Biochemist: The target is a ubiquitin-like domain-containing protein from Blepharisma stoltei, possibly just one domain of it, and the binder is an antibody Fv.

Target: MRITIEPERTLGIEAISVDPNYDDTIENVMCLISLKITTVSSSELELIYNGRLLPLSTTLDKQNIREGHTLQLKRRRTSCCTLL

Starting antibody: VH: EVQLQESGPSLVKPSQTLSLTCSVTGDSITSNYYSWIRKFPGNKLEYMGYIYYDGDSYYHPSLKSRISITRDTSKNQYYLQLNSVTTEDTATYYCARFPLDYWGQGTSVTVSS VL: DIVLTQSPATLSVTPGDSVSLSCRASQSVTVFLHWYQQKSHESPRLLIKYASIPESGIPSRFSGSGSGTDFTLSINSVETEDFGMYFCQQQRGGDRTFGGGTKLEIK

Modelled complex:
């Protein structure tokens, strides 16, 4: 299936598309993204769908993500930054 | 420079719990995710499981009833606990960082009565 | 779980030969297939990630190809330092498995 990855503006990168399978994990999707986006490490990024953080171990079908849906790509928050 | 080092007992009796520690320097264990792999006699490798940067763990289905992978972020360490060991758990145990680009040197564990 | 079958189990060659190592998956892993080398008394070393992408610092004589179920590691002009074990490993979904390995040895 085809899904759109929309980066937050501070990442300075254009939206991309990836073609995962419905049973792929969010970690698999992050790996597909990292093959297209080389300017930021995938360990510094996270995916958001419908305002919620997607855990790496869940799958697209468990999150009800389907053809043509858009995921938000944001910089991962660190504990030191969020405590201030 | 990233370095990983395994530590723990080299001999464990059957039915006991194997507990290993991986100490990580040069990287934070919350900036990546980290794995346990073992190599059996006869050069067979098994991917045992891993812990993500959010603290969630994944385990190989054949081990999920007796394995636990945890971490202590204040010590920058992560741990393997394997319950109810048998002689078939005799192996060299490795800790490694995703995408398995850095490995510890391995620690040999023998399960013997 | 996904079974990876590596062939041949042992490959005996003379330095300078070019060789191909096979890894076949029991079901599609798309491009989520990685290749490792392990020499005697060393930890495994990542060679090729995502079927075809060399890890930084890997000699150019190593290359990977394939997708889905059939994968090949090629070594162009084997050097004496290349003898050892070679493993494929898949990362599709949450499942992670290794192949049984191919031993590359001197003829």

Where is the site?

Structural biologist: On a helix bearing target Glu27, Asn28, Cys31, Leu32 and Leu35, plus nearby loops. All structures and binding outcomes here are computed, not measured. Numbering is sequential along each chain, and residues without a heavy-chain or light-chain label are the target's.

Biochemist: The first candidate changes heavy-chain Tyr52 to Arg and Tyr53 to Glu. Both tyrosines rest on Leu56, the former also on Glu27, the latter on Ser43. Does binding weaken or strengthen?

Structural biologist: It is predicted to weaken sharply, with no reliable pose. Charged groups may be poor partners for leucine.

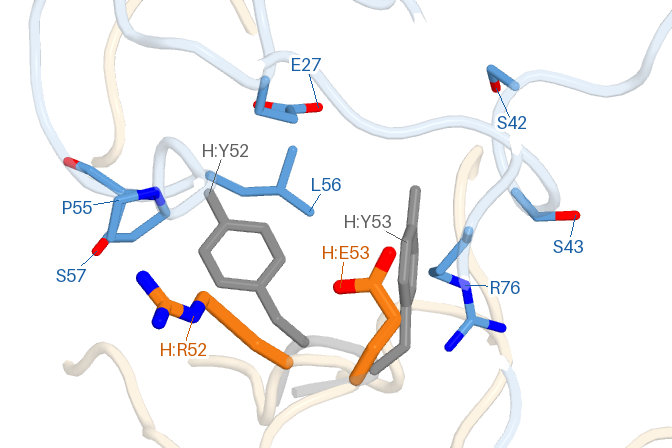
Heavy-chain Tyr52 to Arg and Tyr53 to Glu, overlaid on the parent's pose near Glu27 and Leu56, with old side chains gray, new ones orange and target residues blue. Throughout, dashed lines are the polar contacts of just the one model drawn; only those that persist from model to model count as bonds in the text.

Biochemist: What happens with heavy-chain Tyr53 to Lys and light-chain Arg96 to Thr? That arginine salt-bridges Glu27.

Structural biologist: Predicted binding deteriorates badly, and no placement is convincing. Threonine cannot balance Glu27's charge, though either replacement could be responsible.

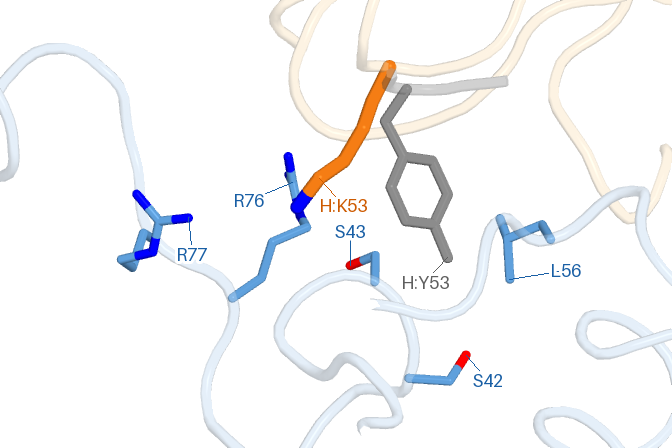
Heavy-chain Tyr53 to Lys, overlaid on the parent's pose near Ser43 and Leu56.

Biochemist: Should I expect a boost from heavy-chain Asp54 to Glu and light-chain Gly94 to Ser? The aspartate has no stable contact, and the glycine grazes Thr25.

Structural biologist: No, expect little change. The glutamate brushes Leu56 and Arg76, and the serine still only grazes Thr25. The parent, our best design so far, stays.

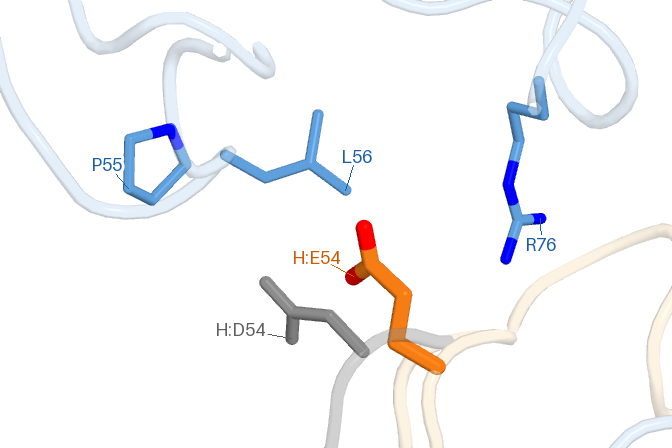
Heavy-chain Asp54 to Glu near Leu56 and Arg76.

Biochemist: Does heavy-chain Asp54 to Glu with light-chain Tyr50 to Phe bind more tightly than the parent? The tyrosine lies against Cys31 and Leu35.

Structural biologist: No, far less tightly in the prediction, with no dependable pose. The parent's contacts don't explain why.

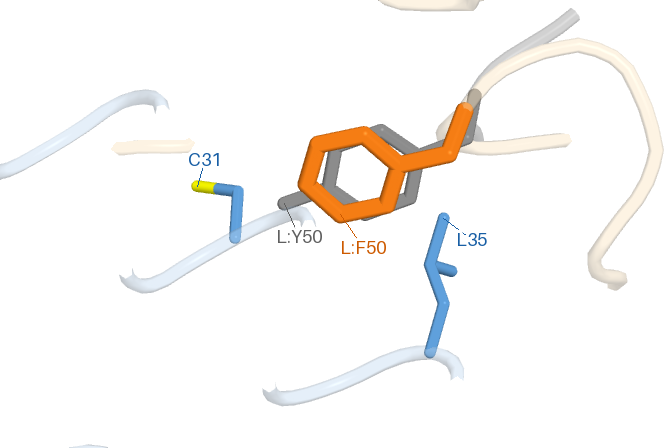
Light-chain Tyr50 to Phe beside Cys31 and Leu35.

Biochemist: Does heavy-chain Asp54 to Glu with heavy-chain Pro99 to Ile bind less well? Neither original residue steadily touches the target.

Structural biologist: Yes, the model says much less well, and it cannot settle on a pose. Proline's rigidity may support the CDR-H3 loop.

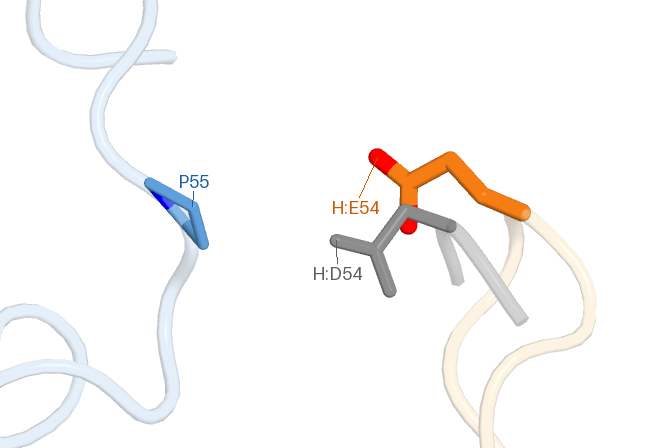
Heavy-chain Asp54 to Glu, overlaid on the parent's pose near Pro55.

Biochemist: Do heavy-chain Tyr52 to Leu and light-chain Tyr50 to Trp weaken or strengthen binding? The former ring covers Glu27 and Leu56, the latter Cys31 and Leu35.

Structural biologist: A steep weakening is predicted, without a trustworthy pose. Both replacements are hydrophobic, so shape may matter too.

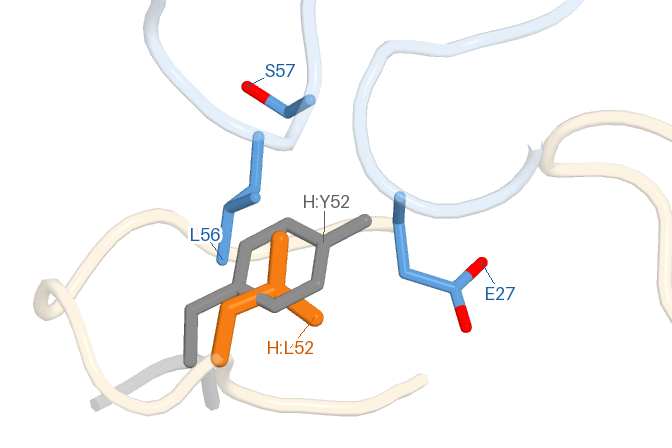
Heavy-chain Tyr52 to Leu near Glu27, Leu56 and Ser57.

Biochemist: What happens with heavy-chain Phe98 to Asn and light-chain Val31 to Pro? The phenylalanine rests on Cys31, while the valine has no lasting contact.

Structural biologist: Predicted binding improves, and this becomes the parent. The proline settles against Leu32 and Leu35, while the asparagine just skims Glu27. Light-chain Gln91 and Gly93 lose backbone hydrogen bonds to Asn28, and light-chain Arg92 its bridge to Asp23. Covering the leucines may outweigh that, but neither replacement is isolated.

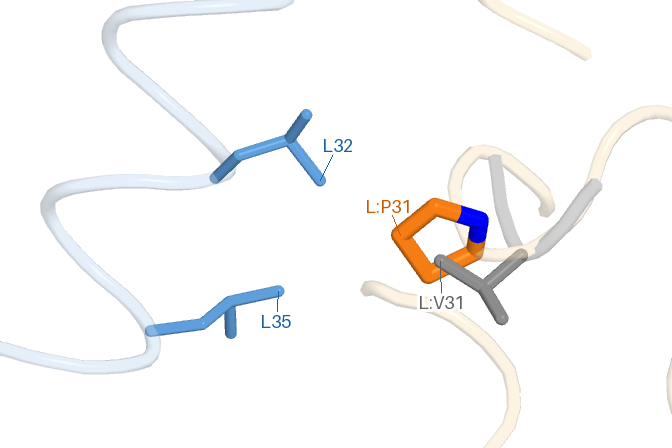
Light-chain Val31 to Pro beside Leu32 and Leu35.

Biochemist: Should I expect a boost from light-chain Phe32 to Leu and Gly93 to Arg? The ring spans Asn28, Cys31 and Leu32, and the glycine lightly touches Asp23, Asp24, Thr25 and Asn28.

Structural biologist: No, expect a large decline and no credible pose. Leucine may cover the helix less fully, or arginine may not fit.

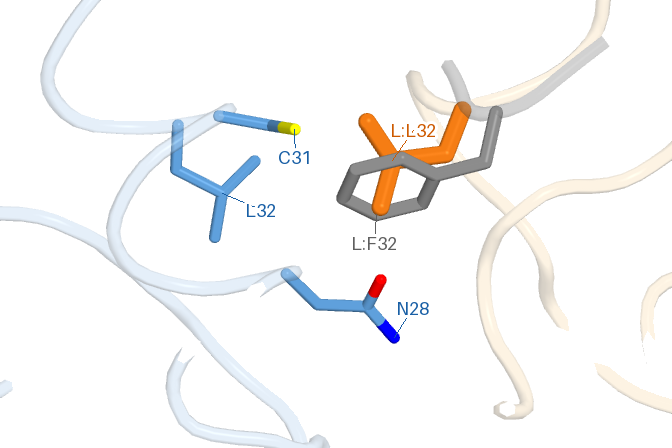
Light-chain Phe32 to Leu near Asn28, Cys31 and Leu32.

Biochemist: On this parent, does heavy-chain Asp54 to Glu with light-chain Tyr50 to Phe bind more tightly? Again the aspartate has no steady partner, and the tyrosine meets Cys31 and Leu35.

Structural biologist: Yes, far more tightly by prediction, making it the new parent. Phenylalanine keeps both nonpolar contacts, and glutamate has no stable one. Elsewhere, heavy-chain Tyr50 gains a hydrogen bond to the Ser57 backbone. Heavy-chain Tyr52 leaves Ser57 to pack against and hydrogen-bond with Arg76, while heavy-chain Tyr53 releases Leu56 and Arg76. The benefit may therefore be indirect. This same pair fares badly on the starting design, so background matters.

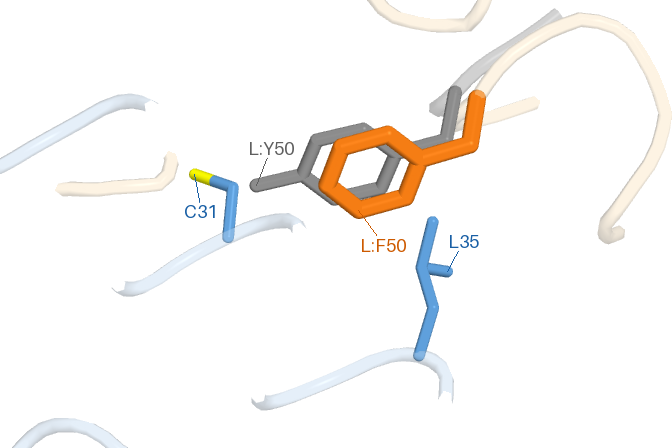
Light-chain Tyr50 to Phe beside Cys31 and Leu35.

Biochemist: Does heavy-chain Ile29 to Val with heavy-chain Tyr53 to Ser bind less well? The isoleucine lacks steady contact, and the tyrosine now only brushes Leu53 and Pro55.

Structural biologist: Yes, far less well in the model. Valine gains no contact, and serine grazes Leu56. Heavy-chain Glu54 engages Leu56, but hydrogen bonds from heavy-chain Thr30 and Tyr52 to Arg76, and heavy-chain Tyr50 to Ser57, disappear. The replaced residues may help position their neighbors.

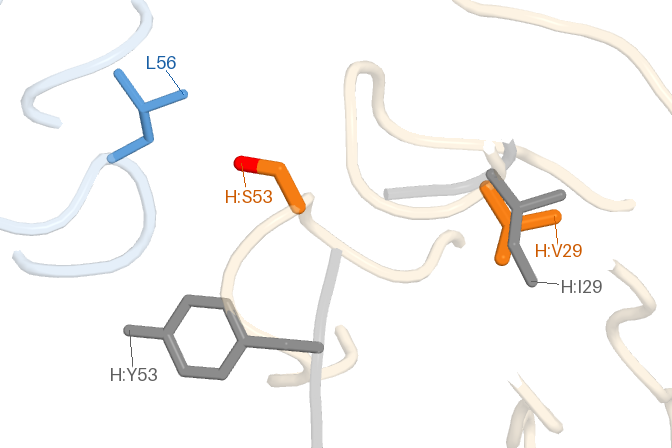
Heavy-chain Tyr53 to Ser and Ile29 to Val, with Leu56 and the parent overlaid on the new pose.

Biochemist: Do light-chain Gln91 to Asn and Asp95 to Arg weaken or strengthen binding? The glutamine's backbone again bonds to Asn28, and the aspartate has no regular partner.

Structural biologist: They weaken it, by prediction. The backbone bond survives and the arginine finds no partner, but heavy-chain Tyr50 and Tyr52 lose their holds on Ser57 and Arg76. That distant loss may be the cost.

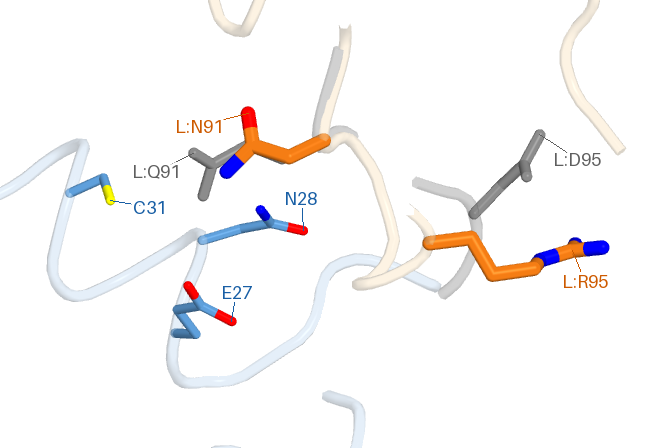
Light-chain Gln91 to Asn and Asp95 to Arg, with Glu27, Asn28 and Cys31.

Biochemist: What happens with heavy-chain Ser31 to Pro and light-chain Arg96 to Tyr? The serine's backbone hydrogen-bonds to Arg76, and the arginine pairs with Glu27.

Structural biologist: Binding probably deteriorates. Proline merely leans on Arg76, and heavy-chain Thr30 loses its bond there too. Tyrosine hydrogen-bonds to Glu27, perhaps a poor trade for a salt bridge.

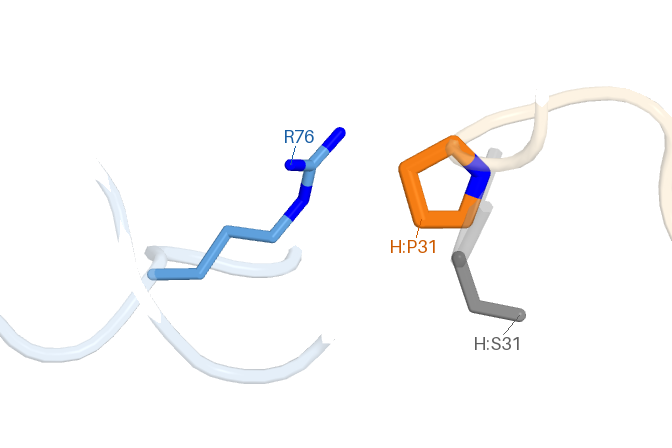
Heavy-chain Ser31 to Pro beside Arg76.

Biochemist: Should I expect a boost from heavy-chain Tyr53 to His and light-chain Arg92 to Phe? The tyrosine skims Leu53 and Pro55, and the arginine salt-bridges Asp24.

Structural biologist: No, expect a severe decline, with the pose unresolved. An uncharged ring probably suits that acidic loop poorly.

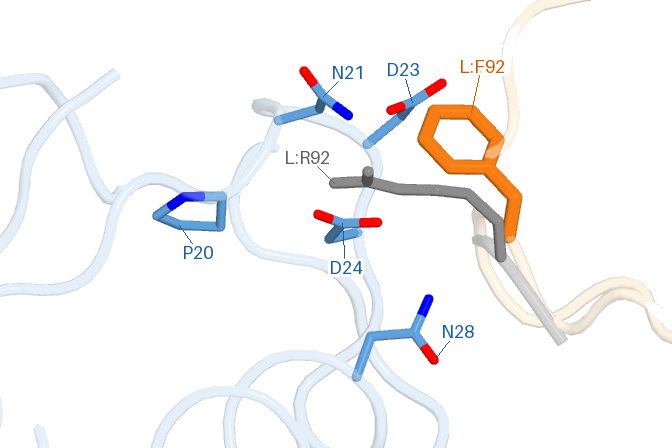
Light-chain Arg92 to Phe near Asn21, Asp23 and Asp24.

Biochemist: Does heavy-chain Tyr50 to His with light-chain Arg92 to His bind more tightly? Those residues hold the Ser57 backbone and Asp24, respectively.

Structural biologist: No, much less tightly, as modelled. The heavy-chain histidine only grazes Glu27, the light-chain one Asn21 and Asn28. Heavy-chain Tyr52 abandons Arg76 for Glu27 and Ser57, and heavy-chain Tyr33 leaves Leu56. Histidine, shorter and mostly neutral, seems unable to fill either role.

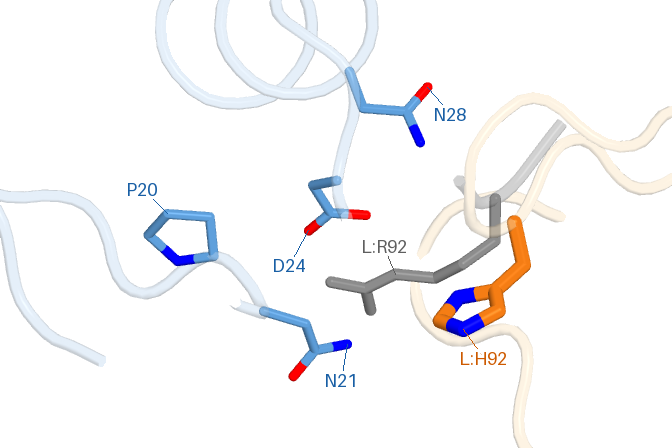
Light-chain Arg92 to His near Asn21, Asp24 and Asn28.

Biochemist: Does heavy-chain Tyr33 to Phe with light-chain Arg92 to Pro bind less well? The tyrosine hydrogen-bonds to Glu27 and packs against it and Leu56, while the arginine holds Asp24.

Structural biologist: Yes, predicted binding is far poorer, with no clear pose. Removing both hydroxyl and charge plausibly deprives two target carboxylates of partners.

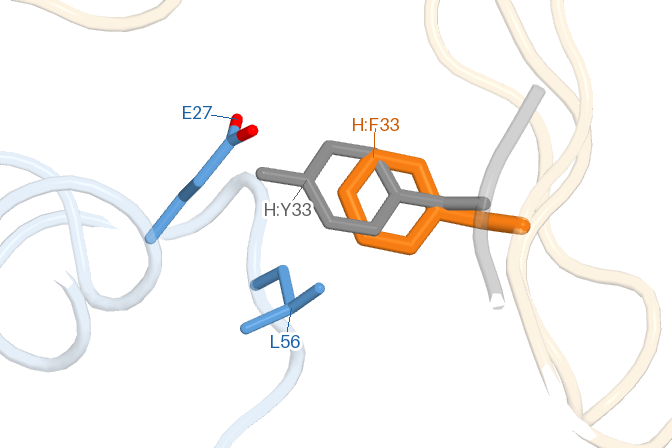
Heavy-chain Tyr33 to Phe near Glu27 and Leu56.

Biochemist: Do light-chain Gln91 to Leu and Arg92 to Thr weaken or strengthen binding? The originals provide the Asn28 backbone bond and the Asp24 bridge.

Structural biologist: They weaken it greatly in the prediction. Leucine keeps the backbone bond, but threonine hardly reaches Asp24 and Asn28, again suggesting that the charge matters.

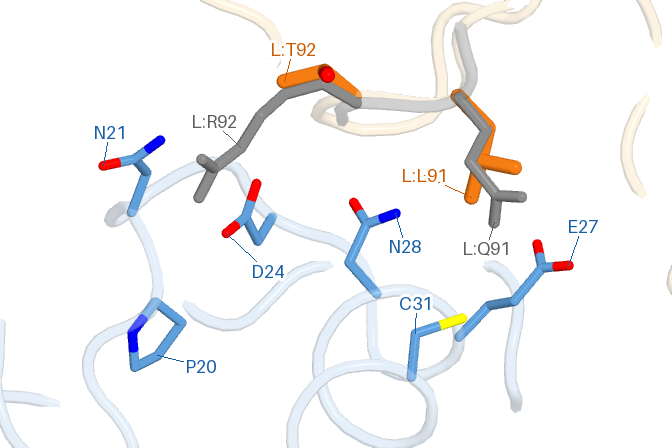
Light-chain Gln91 to Leu and Arg92 to Thr near Asp24 and Asn28.

Biochemist: What happens with light-chain Gln91 to Thr and Gly93 to Ser? Both backbones hydrogen-bond to Asn28.

Structural biologist: Predicted binding falls steeply. The pose shifts, threonine's backbone bonds to Asn21 instead, and serine loses steady contact. The loop may need its original shape to reach Asn28.

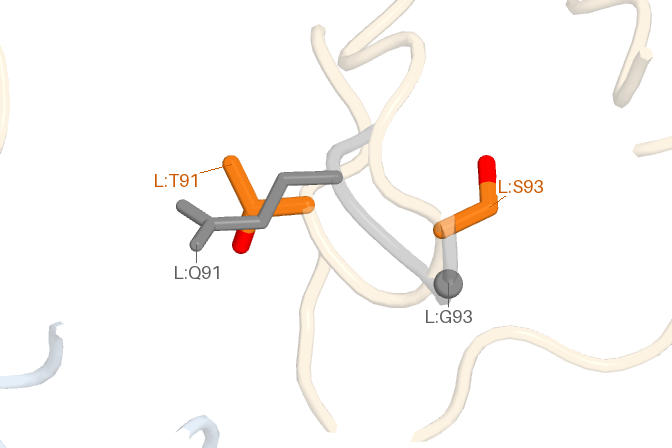
Light-chain Gln91 to Thr and Gly93 to Ser, with the parent overlaid on the new pose and no target residue close enough to draw.

Biochemist: Should I expect a boost from heavy-chain Asp56 to Met and light-chain Pro31 to Leu? The aspartate lies against Pro55 and Leu56 and hydrogen-bonds to Leu56 and Ser57. The proline rests on Leu32.

Structural biologist: No, expect a major decline and no secure pose. Methionine cannot reproduce a carboxylate's hydrogen bonds, and leucine may loosen the CDR-L1 loop.

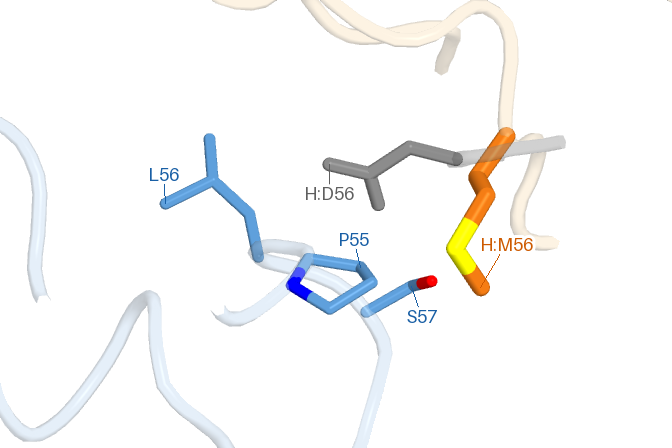
Heavy-chain Asp56 to Met, overlaid on the parent's pose near Pro55, Leu56 and Ser57.

Biochemist: Which design is best overall?

Structural biologist: The one carrying heavy-chain Asp54 to Glu and Phe98 to Asn, with light-chain Val31 to Pro and Tyr50 to Phe. It is predicted to bind far better than the start, with moderate confidence in its interface.

Final antibody: VH: EVQLQESGPSLVKPSQTLSLTCSVTGDSITSNYYSWIRKFPGNKLEYMGYIYYEGDSYYHPSLKSRISITRDTSKNQYYLQLNSVTTEDTATYYCARNPLDYWGQGTSVTVSS VL: DIVLTQSPATLSVTPGDSVSLSCRASQSVTPFLHWYQQKSHESPRLLIKFASIPESGIPSRFSGSGSGTDFTLSINSVETEDFGMYFCQQQRGGDRTFGGGTKLEIK

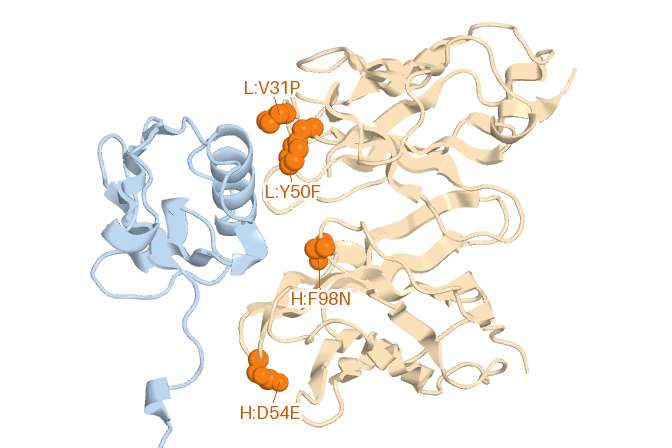
The final complex, with the target pale blue, the binder pale orange and side chains that differ from the start as orange spheres.

Biochemist: So what does this target want?

Structural biologist: The predictions favor nonpolar rings, light-chain Pro31, Phe32 and Phe50, over the helix patch of Cys31, Leu32 and Leu35. They favor positive partners for the acids, light-chain Arg92 for Asp24 and Arg96 for Glu27, with heavy-chain Tyr33's hydroxyl also on Glu27. Light-chain Gln91 and Gly93 present their backbones to Asn28.

On the other side, they favor hydrogen-bonding side chains: heavy-chain Tyr50 and Asp56 at the loop containing Ser57, and heavy-chain Tyr52 at Arg76, joined by the backbones of heavy-chain Thr30 and Ser31.

They disfavor removing those charges and hydrogen bonds, or disturbing likely supports such as heavy-chain Tyr53 and Pro99. Since every candidate pairs two replacements, each individual preference remains an inference.